# Reshaping a minibinder for a Legionella YrhA family protein

The target was a YrhA family protein from Legionella. Its binding site spanned strands, helices and loops, mixing hydrophobic patches with many amide and acidic side chains.

Target sequence: MMSIEILIDKINDELKEYETSGIPSPTDDEELVKFKKEIKEKFNYTIPLAFEKLLSYSNGVMFNGLIIWPTQKYWLFQESFAEANSNLRETFNEDYFYFGNRDEELYIYNPNTDIYQGIEYIGETAWVEFDDPEAMFEFMLNRSLEE

Starting binder, 94 residues: MNPYALYEELLGGGKDKLTKEEAIEALEKAIKVLEEMKDDEKFVREFSAIVYQMILAIDLPKKEKYDFAGGMKHKDVDKKIEKLKEALEIVKKQ

Predicted structure:
Amino acid sequence: MMSIEILIDKINDELKEYETSGIPSPTDDEELVKFKKEIKEKFNYTIPLAFEKLLSYSNGVMFNGLIIWPTQKYWLFQESFAEANSNLRETFNEDYFYFGNRDEELYIYNPNTDIYQGIEYIGETAWVEFDDPEAMFEFMLNRSLEE
Amino acid sequence: MNPYALYEELLGGGKDKLTKEEAIEALEKAIKVLEEMKDDEKFVREFSAIVYQMILAIDLPKKEKYDFAGGMKHKDVDKKIEKLKEALEIVKKQ
């Protein structure tokens, strides 16, 4: 399976073909430190190292229906990771941590089961479980590239 | 058609909030584009994610706004369009 860095490079290459208003930027170290502190304070949650790695290559992803939320609103993102989680925990399921979505797929961490998984947005049916968060992000990125 | 270019048209360069008139125009355009492009699965997928973002900028109560945005996650493009038409009618009545 390709690494997160390689998958991000491929996504950004395809985004350039659309002549968009740019591509997502990497998250710098200072922003990552602030972000980790914010999430710990707001949600008592420590983001996984795989998500830190992803953010260091691309602060959020918006490609081929895939959204992975960034540290802050910018570019095409209407929500940061913190805002999306605050809103979805209020309007959908208050226990989950949300990383992104694509079509009817919602990618979450369930702290009650300690499982990273893809669920259907309607009905909350789990359709895929991941061994770890890195596998989840690799799956999400690969899926956006494969159609 | 370039779905990312349409994003800038719908949100006017990254607005956090649409006026009532802007929301009506954006919803009407989103409906028209989805009806025109409904047979292009890749386009519909890309554009639906964009419309999801646009709905979050509409001035509606949070639960209602997320219900309409969630409609963009439906597999059937006709059901996405139905949800947008519902949102449009609600916004028009404000």
């Amino acid at each position: 399976m390709m690494s997160i860095e390689i998958l991000i490079d491929k996504i950004n290459d395809e985004l350039k073909e659309y002549e968009t208003s740019g591509i997502p930027s990497p998250t710098d170290d200072e922003e990552l430190v602030k972000f980790k502190k914010e999430i710990k304070e707001k949600f008592n949650y420590t983001i996984p190292l795989a998500f830190e790695k992803l953010l260091s290559y691309s602060n959020g992803v918006m490609f081929n229906g895939l959204i992975i939320w960034p540290t802050q609103k910018y570019w095409l993102f209407q929500e940061s990771f913190a805002e999306a989680n605050s809103n979805l925990r209020e309007t959908f399921n208050e226990d989950y941590f949300y990383f992104g979505n694509r079509d009817e797929e919602l990618y979450i961490y369930n702290p009650n089961t300690d499982i990273y998984q893809g669920i259907e947005y309607i009905g909350e049916t789990a359709w895929v479980e991941f061994d770890d968060p890195e596998a989840m992000f690799e799956f999400m990125l690969n899926r956006s590239l494969e159609e | 058609m370039n779905p990312y270019a349409l994003y800038e048209e719908l949100l006017g360069g990254g607005k956090d909030k649409l006026t009532k008139e802007e929301a009506i125009e954006a919803l009407e355009k989103a409906i028209k584009v989805l009806e025109e492009m409904k047979d292009d699965e890749k386009f519909v997928r890309e554009f639906s994610a964009i419309v999801y973002q646009m709905i979050l900028a509409i001035d509606l109560p949070k639960k209602e706004k997320y219900d309409f945005a969630g409609g963009m996650k439906h597999k059937d493009v006709d059901k996405k369009i139905e949800k947008l038409k519902e949102a449009l009618e609600i916004v028009k009545k404000q």

All structures and outcomes here were model predictions, untested by experiment. Each trial altered the parent, meaning the best design so far, and substitutions were carried forward only where stated.

## 1. Position 75

The first trial put tyrosine in place of Lys75, a binder loop residue salt-bridged to the target's Glu104. In silico, affinity was about unchanged. Tyrosine only grazed Glu104, suggesting that the bridge was dispensable.

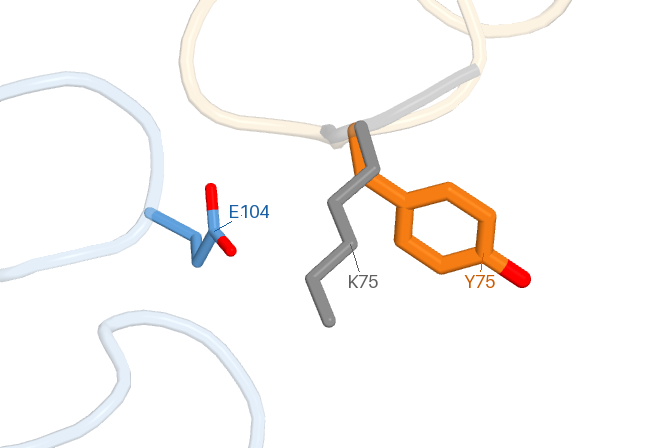
Tyrosine (orange) in place of Lys75 (gray), beside target Glu104 (blue). Here and below, any dashes link polar atoms that lie close in one sampled model; only those that persist from model to model count as bonds in the text.

## 2. Positions 52 and 73

Phenylalanine went in place of Tyr52, which brushed target Leu88 and Tyr121 from helix 3, and glutamine in place of Lys73, which hydrogen-bonded to target Asn101 from helix 4. The pair roughly matched the parent in predicted binding.

Phenylalanine made no lasting contact. Glutamine lost Asn101 but bonded to the target's Asp103 backbone, perhaps an even exchange.

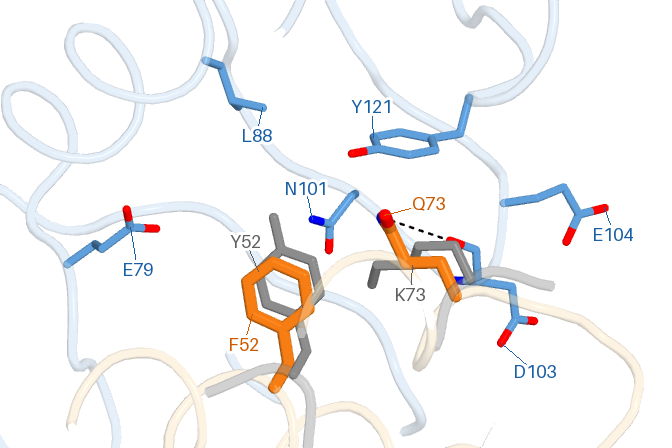
Phenylalanine in place of Tyr52 and glutamine in place of Lys73, near target Leu88, Asn101, Asp103 and Tyr121.

## 3. Position 16

Glutamate went in place of Asp16, a loop residue paired with the target's Lys73. The predicted consequence was preserved binding. The salt bridge survived, so either length of acidic side chain apparently served.

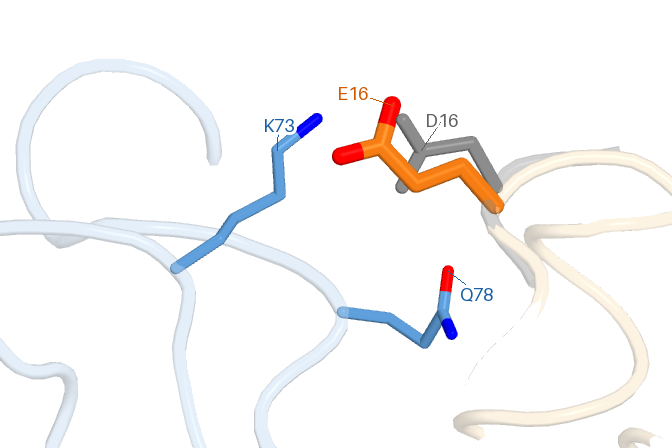
Glutamate in place of Asp16, near target Lys73 and Gln78.

## 4. Positions 4 and 66

This trial put glycine in place of Tyr4 and arginine in place of Tyr66. In helix 1, Tyr4 lay against target Leu15, Tyr18, Thr20 and Leu76. In helix 4, Tyr66 hydrogen-bonded to target Glu79 and Asn87 and touched Leu88 and Thr91.

The combination was predicted to strongly disfavor complex formation. No reliable bound arrangement emerged. Losing two aromatic rings probably removed much packing, and glycine can loosen a helix, but neither substitution could be blamed alone.

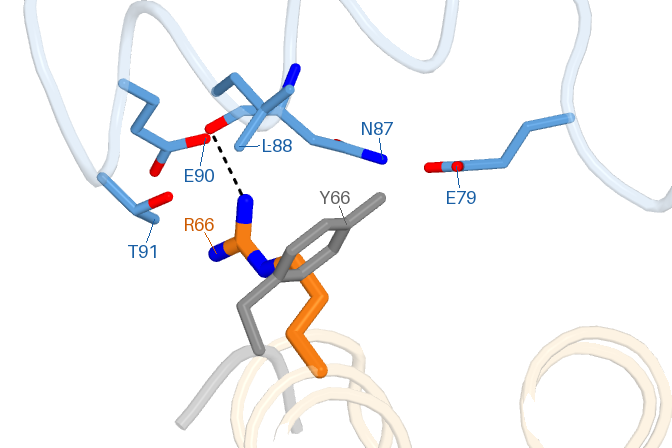
Arginine in place of Tyr66, with target Glu79, Asn87, Leu88 and Thr91.

## 5. Positions 4 and 42

Leucine went in place of Tyr4, on that same target patch, and asparagine in place of Lys42, which skimmed target Tyr18 and Asn64 from helix 3. Next to the parent, the variant was predicted to bind about equally well.

Leucine still touched target Thr20 and Leu76, while asparagine made little contact. A smaller hydrophobic side chain thus seemed adequate at position 4.

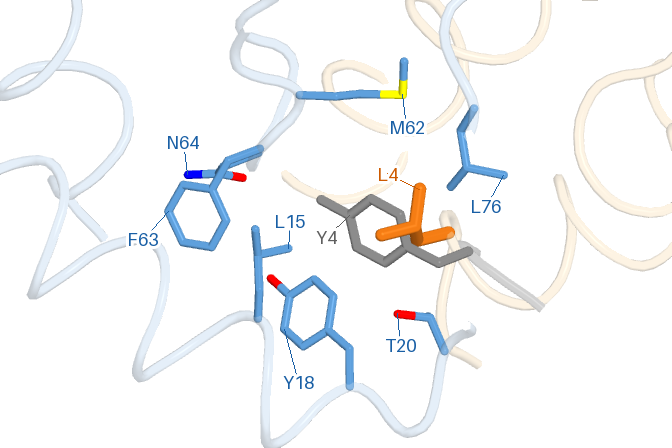
Leucine in place of Tyr4, among target Leu15, Tyr18, Thr20 and Leu76.

## 6. Position 3

Tyrosine went in place of Pro3, which lightly touched target Tyr18 from the start of helix 1. With it, the binder's modelled grip stayed about the same. The ring found no stable partner, which may explain why its bulk added nothing.

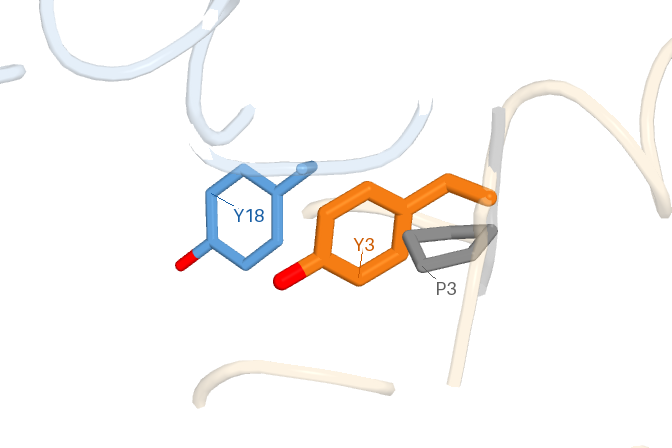
Tyrosine in place of Pro3, near target Tyr18.

## 7. Position 57

Histidine went in place of Ala57, a helix 3 residue just within reach of target Gln78. In silico, affinity hardly moved. Histidine hydrogen-bonded to Gln78, but binder Lys15 lost its bond to that residue and binder Asp16 lost its salt bridge, possibly cancelling the gain.

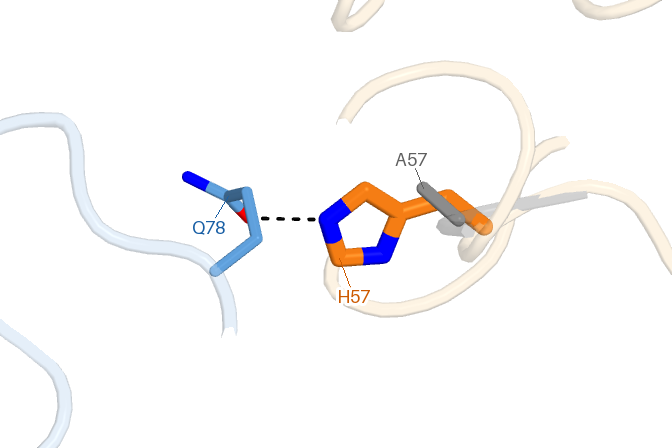
Histidine in place of Ala57, beside target Gln78.

## 8. Position 15

Arginine went in place of Lys15, a loop residue whose backbone bonded to target Gln78. The variant stood level with the parent in predicted binding. Arginine scarcely reached Gln78, but binder Tyr7 gained a bond to it, perhaps compensating.

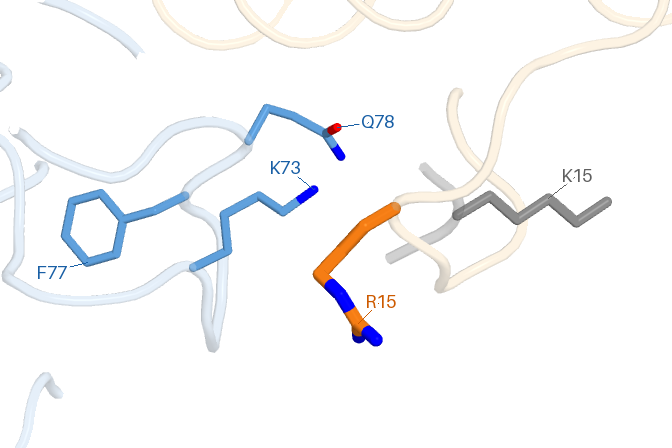
Arginine in place of Lys15, near target Lys73, Phe77 and Gln78.

## 9. Position 7

Arginine went in place of Tyr7, a helix 1 residue that rested on target Leu76 and bonded to its backbone. The predicted consequence was stronger binding, and this design became the parent.

Arginine kept both interactions and added a hydrogen bond to target Gln78. Its long stem can pack while its tip donates several hydrogen bonds, which plausibly suited this target loop.

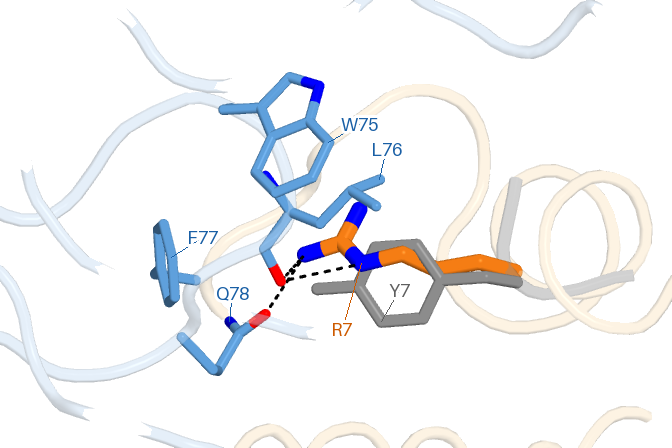
Arginine in place of Tyr7, beside target Trp75, Leu76, Phe77 and Gln78.

## 10. Position 70

Methionine went in place of Gly70, in helix 4 at the fringe of target Tyr121. Complex formation was predicted to be largely unaffected. Methionine settled against Tyr121, but this extra hydrophobic contact apparently brought no net benefit.

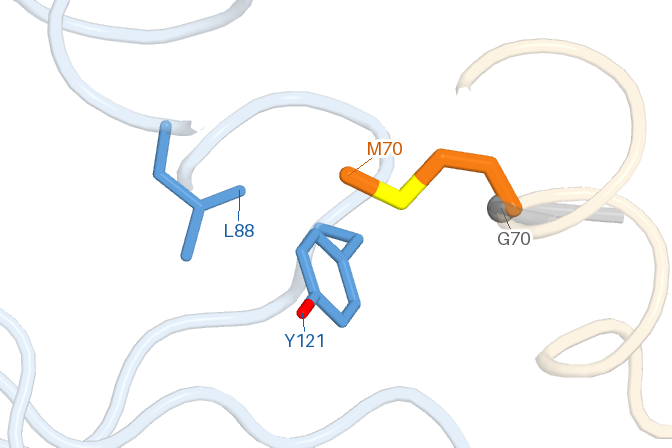
Methionine in place of Gly70, near target Leu88 and Tyr121.

## 11. Position 62

Alanine went in place of Lys62. From helix 4, the lysine hydrogen-bonded to target Asn87, salt-bridged to Glu90 and lay against Thr91. Next to the parent, the variant was predicted to bind far worse.

Alanine held none of these contacts, and binder Tyr66 also lost its bond to Asn87 and its contact with Thr91. Lysine's reach and charge probably anchored the binder on this target helix.

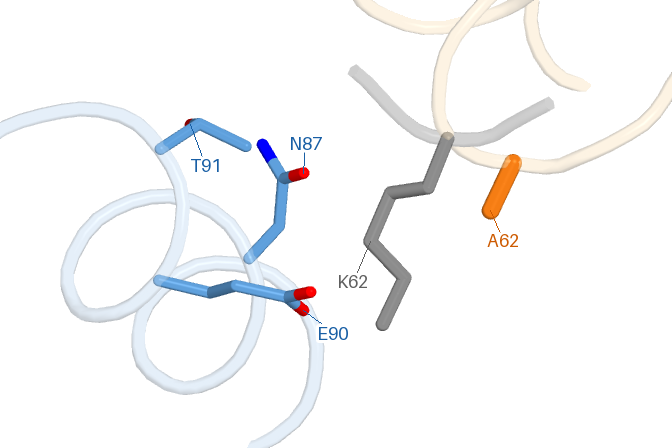
Alanine in place of Lys62, opposite target Asn87, Glu90 and Thr91.

## 12. Positions 7 and 56

Tryptophan went in place of Arg7, the partner of target Leu76 and Gln78, and tyrosine in place of Leu56, which met target Glu79 from helix 3. With both, the modelled grip was much weaker.

The rings kept the packing, but position 7 lost both hydrogen bonds. Binder Lys62 and Tyr66 also lost bonds to target Asn87 and Glu79, respectively. Missing donors, crowding or both may have been responsible.

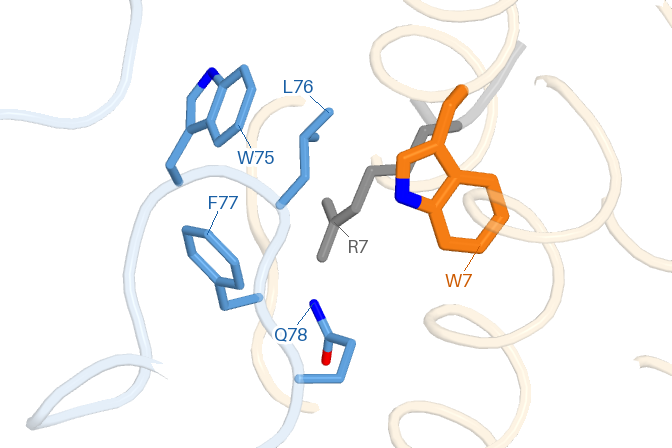
Tryptophan in place of Arg7, beside target Trp75, Leu76, Phe77 and Gln78.

## 13. Position 49

Asparagine went in place of Ala49, a helix 3 residue that touched only target Gly65. In silico, affinity rose, and Asn49 joined Arg7 in the parent.

Asparagine additionally reached target Met62 and Ile67 and hydrogen-bonded to the Leu66 backbone. It seemed to fill spare room beside the target's strands while offering their backbone a polar partner.

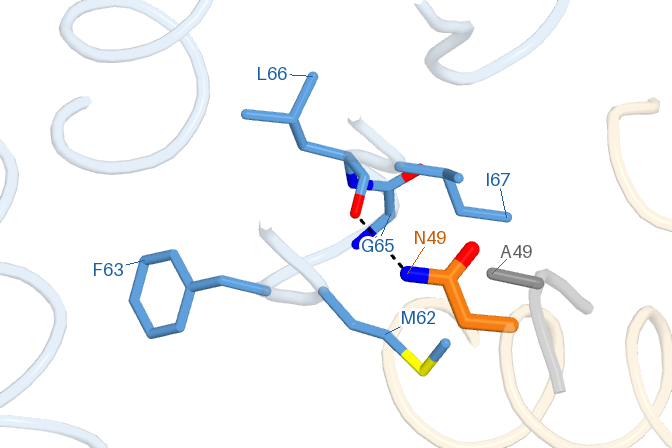
Asparagine in place of Ala49, among target Met62, Gly65, Leu66 and Ile67.

## 14. Positions 53 and 57

Helix 3 received tyrosine in place of Gln53 and histidine in place of Ala57. Gln53 lay against target Met62 and Gln78 and bonded to the latter's backbone, whereas Ala57 only brushed Gln78. The pair fell far below the parent in predicted binding.

Tyrosine bonded to target Trp69 and Glu79 but gave up Met62 and the backbone bond, while histidine made little contact. Histidine alone had been neutral on an earlier parent, so the bulky tyrosine was the likelier cause.

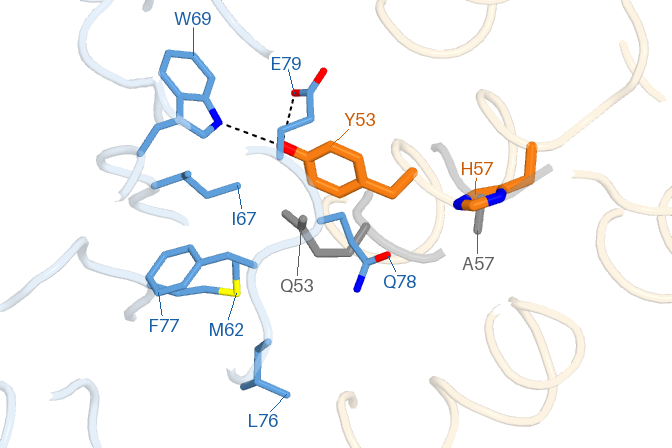
Tyrosine in place of Gln53 and histidine in place of Ala57, near target Met62, Trp69, Gln78 and Glu79.

## 15. Positions 16 and 48

Glutamate went in place of Asp16, the partner of target Lys73, and glycine in place of Ser48, a helix 3 residue without lasting target contact. The predicted consequence was strengthened binding, and both were kept.

Glutamate retained the salt bridge, and glycine gained no contact. Glutamate alone had been neutral on the starting design, hinting at a role for glycine or the combination, but the contacts did not explain the gain.

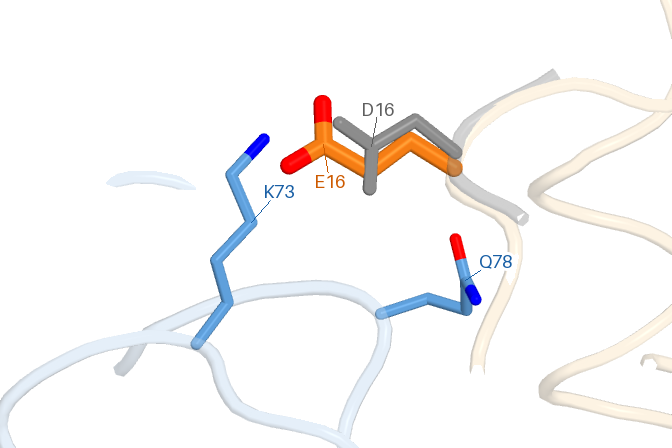
Glutamate in place of Asp16, near target Lys73 and Gln78.

## The resulting design

The best design carried Arg7, Glu16, Gly48 and Asn49 and was predicted to bind far better than the starting binder. In its confidently modelled interface, Arg7 had shifted to lie against target Trp75 and bond to the Thr20 backbone, so its exact partners were less certain than its benefit.

Final sequence: MNPYALREELLGGGKEKLTKEEAIEALEKAIKVLEEMKDDEKFVREFGNIVYQMILAIDLPKKEKYDFAGGMKHKDVDKKIEKLKEALEIVKKQ

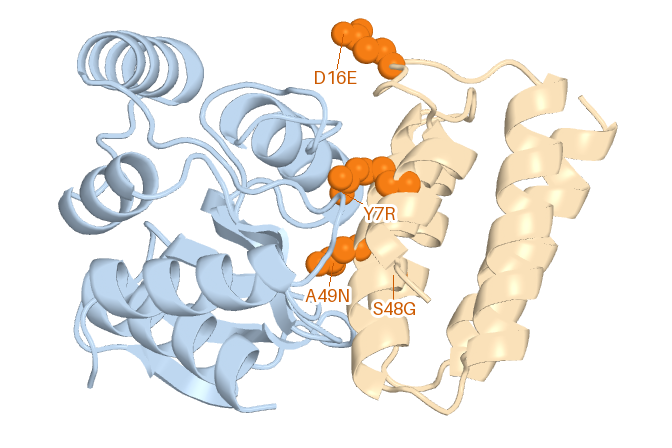
The final complex, with the target pale blue, the binder pale orange and the substituted side chains as orange spheres.

## What this target wanted from a binder

The predictions favored polar side chains that both packed and hydrogen-bonded. On the binder, these were arginine at 7 against the target's loops, asparagine at 49 beside its strands, glutamine at 53 on its Gln78 backbone, and lysine at 62 facing its Asn87 and Glu90. They also supported keeping a hydrophobic residue at 4, leucine at 56 and tyrosine at 66, although that evidence came from paired substitutions. Either acid served at 16, with glutamate favored in combination with glycine at 48.

The changes to avoid were shortening Lys62 to alanine, pairing glycine at 4 with arginine at 66, and introducing large rings at 7 and 56 together or, probably, at 53. Added contact at 57 or 70 alone brought no predicted gain.